# Design review of an antibody Fv against a methyltransferase DNA-binding domain protein

The target is a bacterial methylated-DNA-[protein]-cysteine S-methyltransferase DNA binding domain-containing protein.

Target sequence: MSKFKDGVIKVVSKVPYGKVVSYGQVALYIGIPRAARQVGWTLNRMEGVENVPWWRVINNQGRISIKGSKYTAQDQRKLLIEEGVKVNDDLTLDIEKYRFVPNQNSLEKLGMDSIYLEMISTKIPYSKYFPKGRLAKLTKKVQK

Starting Fv, with each chain numbered sequentially: VH: QVQLQESGPGLVAPSQSLSITCTVSGFSLTDDVVNWVRQPPGKGLEWLGMINFKGITFYNSALKSRLSISKDNSKSQVFLKMNSLHTDDTARYYCARNDPGLIVYWGQGTTVTVSS VL: DIVLTQSPASLSASVGETVTITCRASGNIYEELAWYQQKQGKSPQLLVYYADNLLDGVPSRFSGSGSGTQYSLKINSLQPDDFGSYYCQHHGRTSTFGGGTKLEIK

Computed backbone of the complex, before any changes:
């Protein structure tokens, strides 16, 4: 759990002002691509305790969906609007306009390893948000 | 195609107020953020403030008491107002679109000279 | 407010040289830093965003790097078209520019 929490902090802290990622992207970048719900619960426990931009994480459909949190969905909407992210009254936004996708250098700084890169080709939720060069190389290797 | 064009008074007397209009096309002010930046002759760039899609404004703290940014979405116009002008407010004034991921679009700028 | 200190303030270099311009922030800006080029009489043009992302169409001899409070723009194999002024910018809820670096080609 502490390594998972540290990974979540590391990834979410790299999401720039005015950009967002999905819970699935965070899970992908920490090396556990099926753990999107765990990311959500981990971030929920960080609100007001850790100095991490938790409000920059939303569901992959472009909706604010936080529950059972110190902060309301409207609090998250307000934080995003102050960063220049257009969030509609119904808590939706155009996620593709605001989506952060790290470049290869940023992924190297996140400490991804070759075993993980080999594994993600067989489990590809959110794989399109991985830099194409890495994904294409991994896909070719596994398809053999 | 995204375009921004500034229109201002050219020459203004000290202690008066400055009004500059930024007319935009190729994007909607209900979707994006617009910034104001100035550059005194021979000097560097200074951010003045911005207005987001909901009309929320943020200003350079050193100039905040003298600045007002507003917009008219239906006319595709953003307005900069600055009160109590000094001669060192002489500058080229730009509006620019802040795009999350691309900050590419600047107006040509309009020169404002503050002189008696 | 974050203060950006750019150095050097001016720089002369020959075609073919490699130059580096630095930008120091008064606090951690988490790679939220852009680099702009401004040629005489023109509007600024974005070169690099988020510290190390090169805008499409900018020559690959330009590169950005850095983290925390220390950032750099490097220009390899300097060309005559590269002369002008360079600015770093941090933006967040409020924004700030560095003081600029004037690059003169010998």
């Amino acid at each position: 759990m502490s390594k998972f929490k540290d990974g979540v902090i590391k990834v979410v802290s790299k999401v720039p002002y005015g950009k967002v990622v999905s819970y699935g992207q965070v899970a992908l970048y920490i090396g556990i691509p099926r753990a999107a719900r765990q990311v959500g619960w981990t971030l929920n426990r960080m609100e007001g305790v850790e100095n991490v931009p938790w409000w920059r994480v939303i569901n992959n459909q472009g909706r604010i969906s936080i529950k059972g949190s110190k902060y309301t969905a409207q609090d998250q909407r307000k934080l995003l609007i102050e960063e220049g992210v257009k969030v509609n009254d119904d808590l939706t936004l155009d996620i593709e306009k605001y989506r952060f996708v790290p470049n290869q250098n940023s992924l190297e700084k996140l400490g991804m390893d070759s075993i993980y890169l080999e594994m993600i080709s067989t489990k590809i939720p959110y794989s399109k948000y991985f830099p194409k060069g890495r994904l294409a190389k991994l896909t070719k290797k596994v398809q053999k | 195609q995204v375009q921004l064009q500034e229109s201002g008074p050219g020459l203004v007397a000290p202690s008066q107020s400055l009004s500059i209009t930024c007319t935009v096309s190729g994007f909607s002010l209900t979707d994006d953020v617009v910034n104001w930046v100035r550059q005194p002759p021979g000097k560097g760039l200074e951010w003045l403030g911005m207005i987001n899609f909901k009309g929320i404004t943020f200003y350079n703290s050193a100039l905040k008491s003298r600045l007002s940014i507003s917009k008219d979405n239906s006319k595709s116009q953003v307005f900069l107002k600055m009160n109590s002008l000094h001669t060192d407010d002489t500058a080229r004034y730009y509006c620019a679109r802040n795009d999350p991921g691309l900050i590419v679009y600047w107006g040509q700028g309009t020169t404002v000279t503050v002189s008696s | 407010d974050i203060v950006l200190t750019q150095s050097p303030a001016s720089l002369s270099a020959s075609v073919g040289e490699t130059v580096t311009i630095t930008c120091r922030a008064s606090g951690n800006i988490y790679e939220e830093l852009a680099w702009y080029q401004q040629k005489q009489g023109k509007s600024p043009q974005l070169l690099v965003y988020y510290a190390d992302n090169l805008l499409d169409g900018v020559p690959s001899r330009f590169s950005g790097s850095g983290s925390g409070t220390q950032y750099s723009l490097k220009i390899n194999s300097l060309q005559p078209d590269d002369f002008g002024s360079y600015y770093c910018q941090h933006h967040g809820r409020t924004s700030t520019f560095g003081g600029g670096t004037k690059l003169e080609i010998k």

All structures and binding effects here are computed estimates that only experiments could confirm.

Trial 1. Heavy G101L replaces a CDR-H3 glycine that has no consistent contact with the target. The variant is predicted to bind far worse than the parent sequence, the best design so far and here the starting Fv. No reliable binding mode emerges. The loop may need glycine's backbone freedom, or there may be no room for a branched side chain.

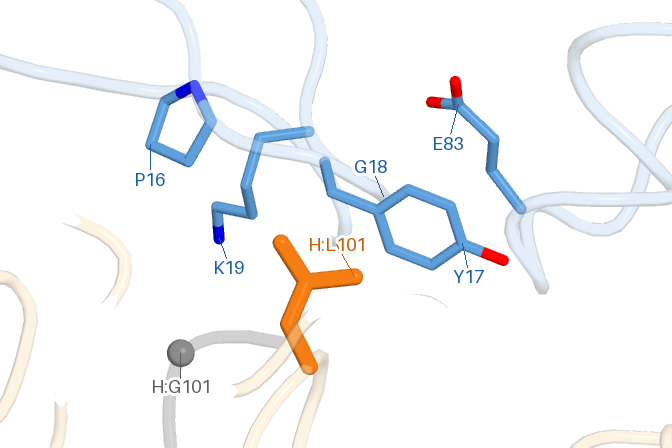
Heavy G101L is overlaid on the parent's pose, with the old residue gray, the new one orange, and target Pro16, Tyr17, Gly18, Lys19 and Glu83 blue. Each close-up shows one of several predicted models, with close polar atoms joined by dashes; the text goes by what most predictions agree on, which may be fewer bonds.

Trial 2. Light G92N changes a CDR-L3 glycine whose backbone hydrogen bonds to target Tyr17. It comes out ahead in the prediction and becomes the parent sequence. Asn92 packs against Tyr17 in place of that bond, while light Arg93 and heavy Phe58 both lose contact with target Glu82. Covering more of the tyrosine may explain the gain, although the contacts alone do not show why it outweighs the losses.

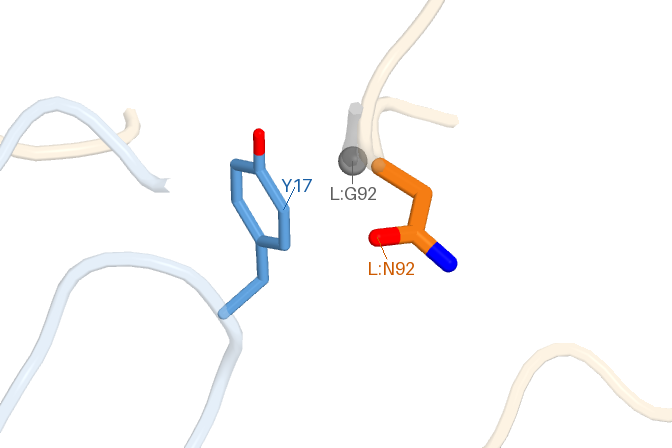
Light G92N is shown with target Tyr17.

Trial 3. Light H91Y alters the neighboring histidine, which also packs against target Tyr17. The substitution is computed to be unfavorable, and His91 stays. Tyr91 only grazes Tyr17, suggesting that the longer side chain cannot settle where the compact imidazole fits.

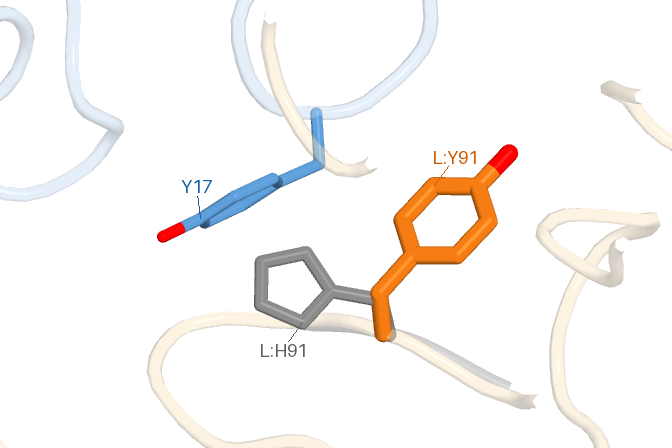
Light H91Y is shown with target Tyr17.

Trial 4. Light E31R reverses the charge of a CDR-L1 glutamate that forms a salt bridge with target Lys14. This is predicted to destabilize the complex severely, so Glu31 is kept. The variant cannot be placed on the target with confidence, probably because an attraction to the lysine has become a repulsion.

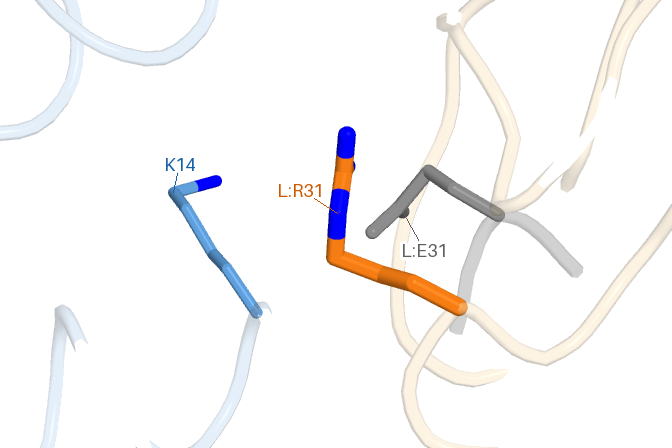
Light E31R is shown with target Lys14.

Trial 5. Heavy D32G removes the CDR-H1 carboxylate paired with target Lys97. The result is far inferior by the score and is discarded. No dependable pose remains. The salt bridge likely anchors this loop, and glycine may also loosen its backbone.

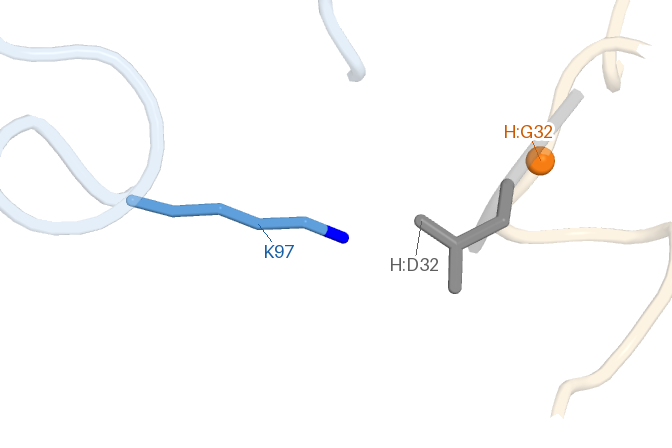
Heavy D32G is shown with target Lys97.

Trial 6. Light Y50F takes the hydroxyl off a CDR-L2 tyrosine resting on target Pro16 and Phe100. The variant is predicted to bind worse and is not adopted. Phe50 keeps both contacts and adds target Lys19, and light Arg93 regains its salt bridge to target Glu82. These additions do not explain the decline, but a polar tip may suit a site bordered by charged residues.

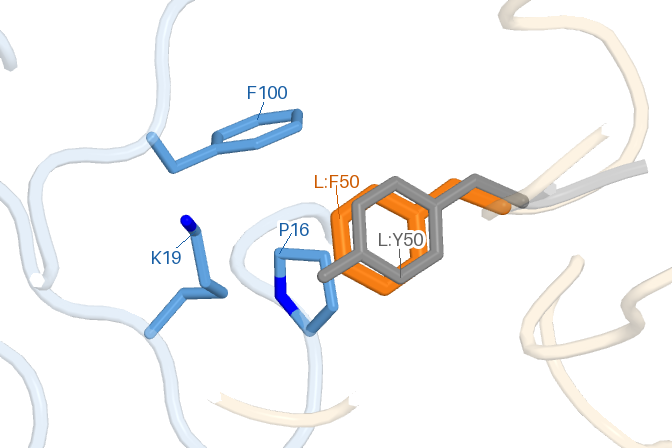
Light Y50F is shown with target Pro16, Lys19 and Phe100.

Trial 7. Light E32Y replaces a CDR-L1 glutamate that packs against target Pro16 and Tyr17 and hydrogen bonds to the Tyr17 backbone. It falls far behind in the prediction, leaving the parent sequence unchanged. The modelled complex is too uncertain to assign new contacts. A bulky, neutral ring probably cannot reproduce the carboxylate's fit against this target loop.

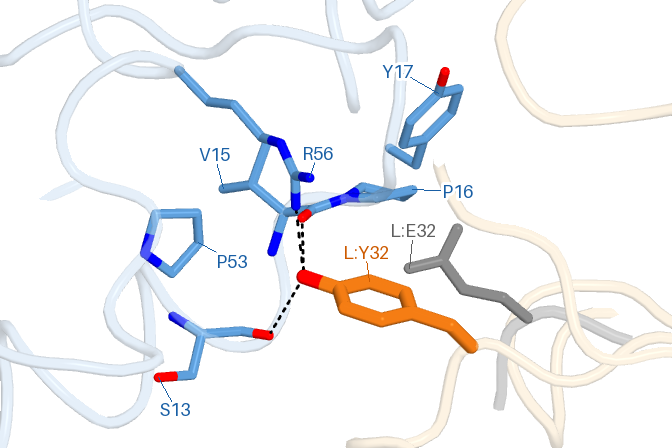
Light E32Y is shown with target Ser13, Val15, Pro16, Tyr17, Pro53 and Arg56.

Trial 8. Light Y50K puts a flexible, positive side chain in place of the tyrosine lying on target Pro16 and Phe100. The variant is superior by the score and becomes the parent sequence, carrying G92N with it. Lys50 packs against target Lys14 and Pro16 and hydrogen bonds to the backbone of target Ser13. It lies near the like charge of target Arg56, but light Glu32 now forms a salt bridge with that arginine, which may offset the repulsion. Light Tyr30 also gains packing and a hydrogen bond with target Asn51. In exchange, light Glu31 loses target Lys14, light Glu32 loses its packing on target Pro16, and heavy Asn52 loses its bond to the backbone of target Ile81. The benefit seems to come from lysine reaching a backbone carbonyl, together with the rearranged polar contacts around it.

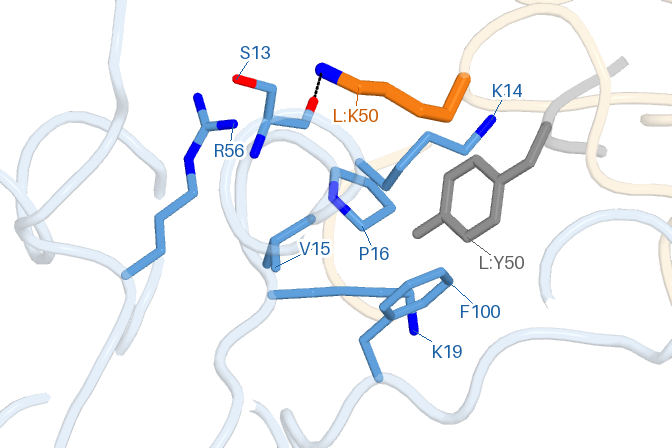
Light Y50K is shown with target Ser13, Lys14, Val15, Pro16, Lys19, Arg56 and Phe100.

Trial 9. Light R93S shortens a CDR-L3 arginine that, in the current parent sequence, again pairs with target Glu82. The change is computed to be strongly unfavorable, and Arg93 is retained. Ser93 merely brushes target Pro53 and Arg56. Packing is also lost between heavy Phe53 and target Gly84, heavy Lys54 and target Ile81, and light Asn53 and target Phe100. Serine has neither the charge nor the reach for Glu82, and losing that link may shift the whole Fv.

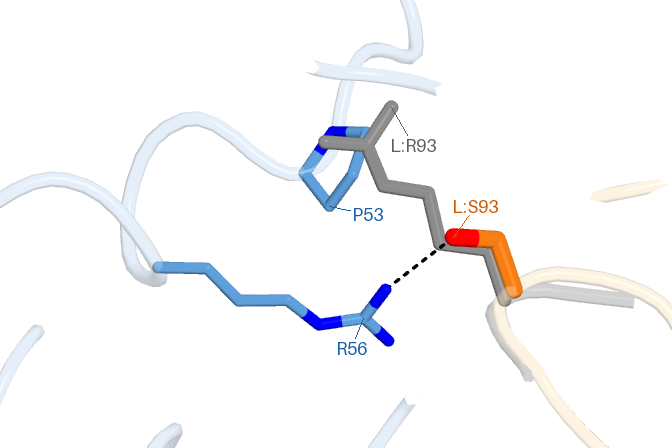
Light R93S is shown with target Pro53 and Arg56, with the old binder overlaid on the new pose.

Trial 10. Heavy F58Y adds a hydroxyl to a CDR-H2 ring in marginal contact with target Glu82. Predicted binding is much worse, so Phe58 stays. Tyr58 hardly engages Glu82 either. Light Asp52 gains packing on target Lys109, but the same three packing contacts disappear as in trial 9. Nothing local explains so large a penalty, which may reflect a change in how the Fv sits.

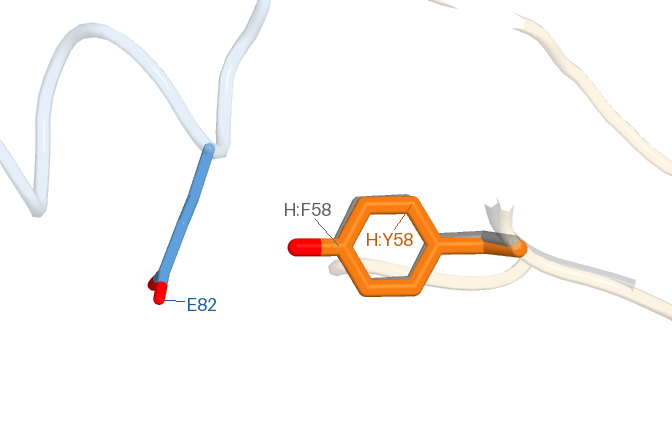
Heavy F58Y is shown with target Glu82.

Trial 11. Light D52Y replaces a CDR-L2 aspartate that now forms salt bridges with target Lys14 and Lys109. The variant is far inferior by the score and is dropped. Tyr52 packs against Lys109 and makes a backbone hydrogen bond with target Asn105. Light Glu31 recovers Lys14, while heavy Phe53 loses target Gly84. The new contacts apparently cannot replace a negative charge shared between two lysines.

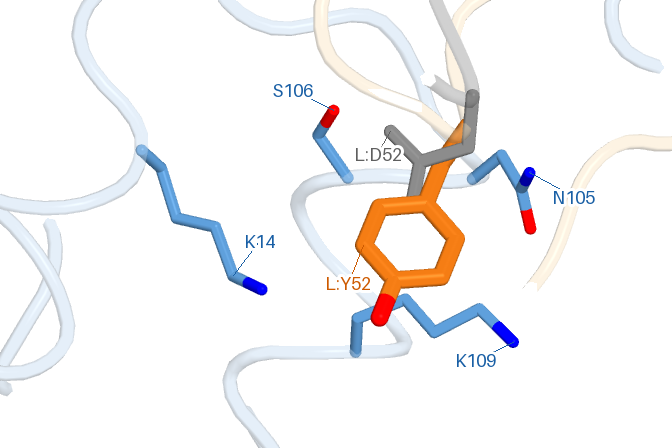
Light D52Y is shown with target Lys14, Asn105, Ser106 and Lys109.

Trial 12. Light K50W puts a large aromatic ring in place of the lysine that bonds to the target's Ser13 backbone and packs on its Lys14 and Pro16. This comes out behind in the prediction, and Lys50 remains. Trp50 lies against target Pro16, Lys19 and Phe100, as Phe50 did. The contacts that light Tyr30 and Glu32 gained in trial 8 vanish, and those lost there by light Glu31, light Glu32 and heavy Asn52 return. This reversal supports the idea that the lysine organizes a polar network worth more than extra ring packing.

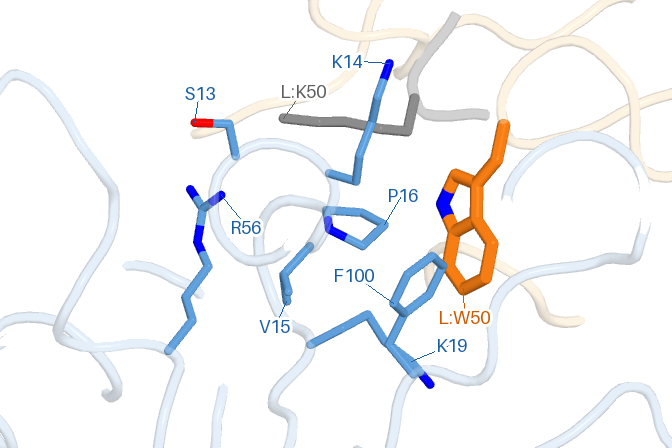
Light K50W is shown with target Ser13, Lys14, Val15, Pro16, Lys19, Arg56 and Phe100.

Trial 13. Heavy D99G removes a CDR-H3 aspartate that only skims target Lys19. The substitution is predicted to destabilize the complex greatly and is rejected. No trustworthy pose is found. So faint a contact does not account for this, and Asp99 may instead support the loop's shape or complement the target's positive charge at a distance.

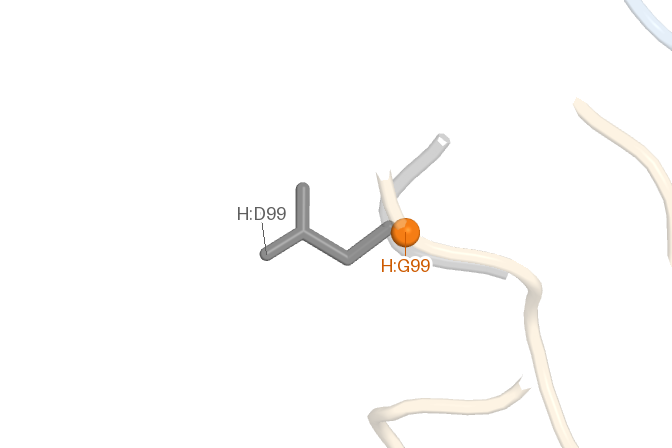
Heavy D99G is overlaid on the parent's pose, with no target residue near enough to be drawn.

Trial 14. Light D52S gives the aspartate between target Lys14 and Lys109 a small, neutral replacement. It is predicted to bind far worse, so Asp52 is kept. The variant has no convincing placement on the target. Since serine and tyrosine both fare badly, the missing charge is a likelier cause than size.

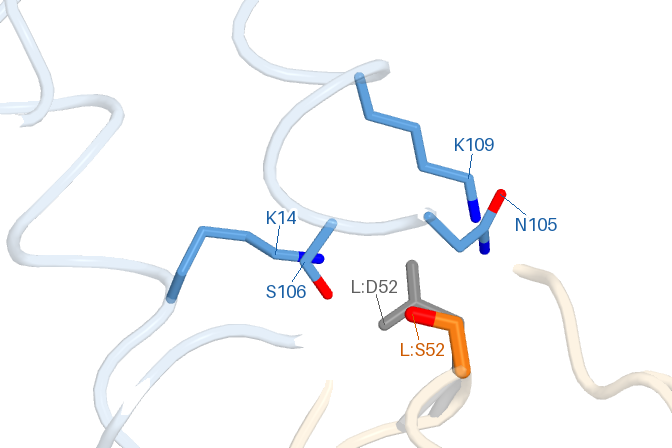
Light D52S is overlaid on the parent's pose beside target Lys14, Asn105, Ser106 and Lys109.

Trial 15. Heavy I56P changes a CDR-H2 isoleucine that lightly touches target Ile81. Predicted binding is essentially unchanged, and the parent sequence stands. Pro56 has no persistent target contact. Heavy Asn52 regains its bond to the Ile81 backbone, while heavy Lys54 loses its packing on Ile81 and light Tyr30 its packing on target Asn51. The position appears peripheral, with these small shifts roughly cancelling.

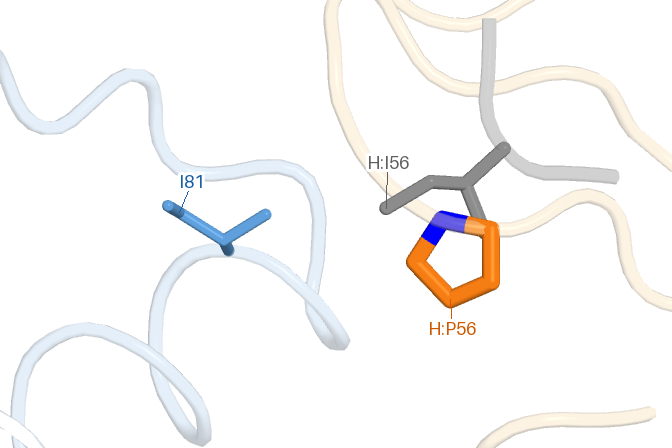
Heavy I56P is shown with target Ile81.

The best design carries light G92N and light Y50K, with the heavy chain unchanged. It is predicted to bind far better than the starting Fv, and its interface is modelled with confidence.

Final sequence: VH: QVQLQESGPGLVAPSQSLSITCTVSGFSLTDDVVNWVRQPPGKGLEWLGMINFKGITFYNSALKSRLSISKDNSKSQVFLKMNSLHTDDTARYYCARNDPGLIVYWGQGTTVTVSS VL: DIVLTQSPASLSASVGETVTITCRASGNIYEELAWYQQKQGKSPQLLVYKADNLLDGVPSRFSGSGSGTQYSLKINSLQPDDFGSYYCQHHNRTSTFGGGTKLEIK

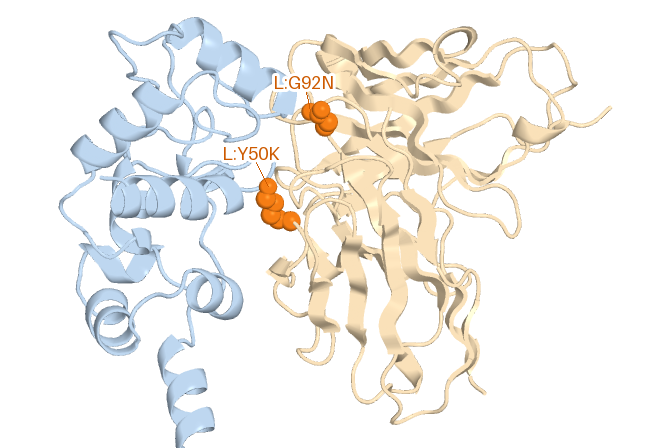
The final complex is shown with the target pale blue, the binder pale orange, and the side chains that differ from the start as orange spheres.

Against this target, the predictions favor complementary charges. Acidic side chains belong at heavy 32 for target Lys97, light 52 for target Lys14 and Lys109, and light 32 for target Arg56 and the Tyr17 backbone. Light Arg93 supplies the opposite charge for target Glu82. Heavy Asp31 also pairs with target Lys86, although no trial tests it.

Around the target's Ser13 to Tyr17 stretch, the predictions prefer lysine over the aromatic residues tried at light 50, a compact histidine at light 91, and asparagine over glycine at light 92, although Asn92 is not a clear contact in the final model. The supporting packing, likewise untested, includes heavy Phe53 on target Ile81 and Gly84 to Lys86, heavy Pro100 on target Lys97 and Tyr98, and light Tyr49 on target Pro16 and Phe100.

The changes the predictions disfavor are neutralizing the paired charges, placing arginine at light 31, and swapping polar contacts for aromatic bulk. Heavy Phe58, Asp99 and Gly101 are also best kept despite their scant contact with the target, and only heavy 56 takes a substitution with little computed effect.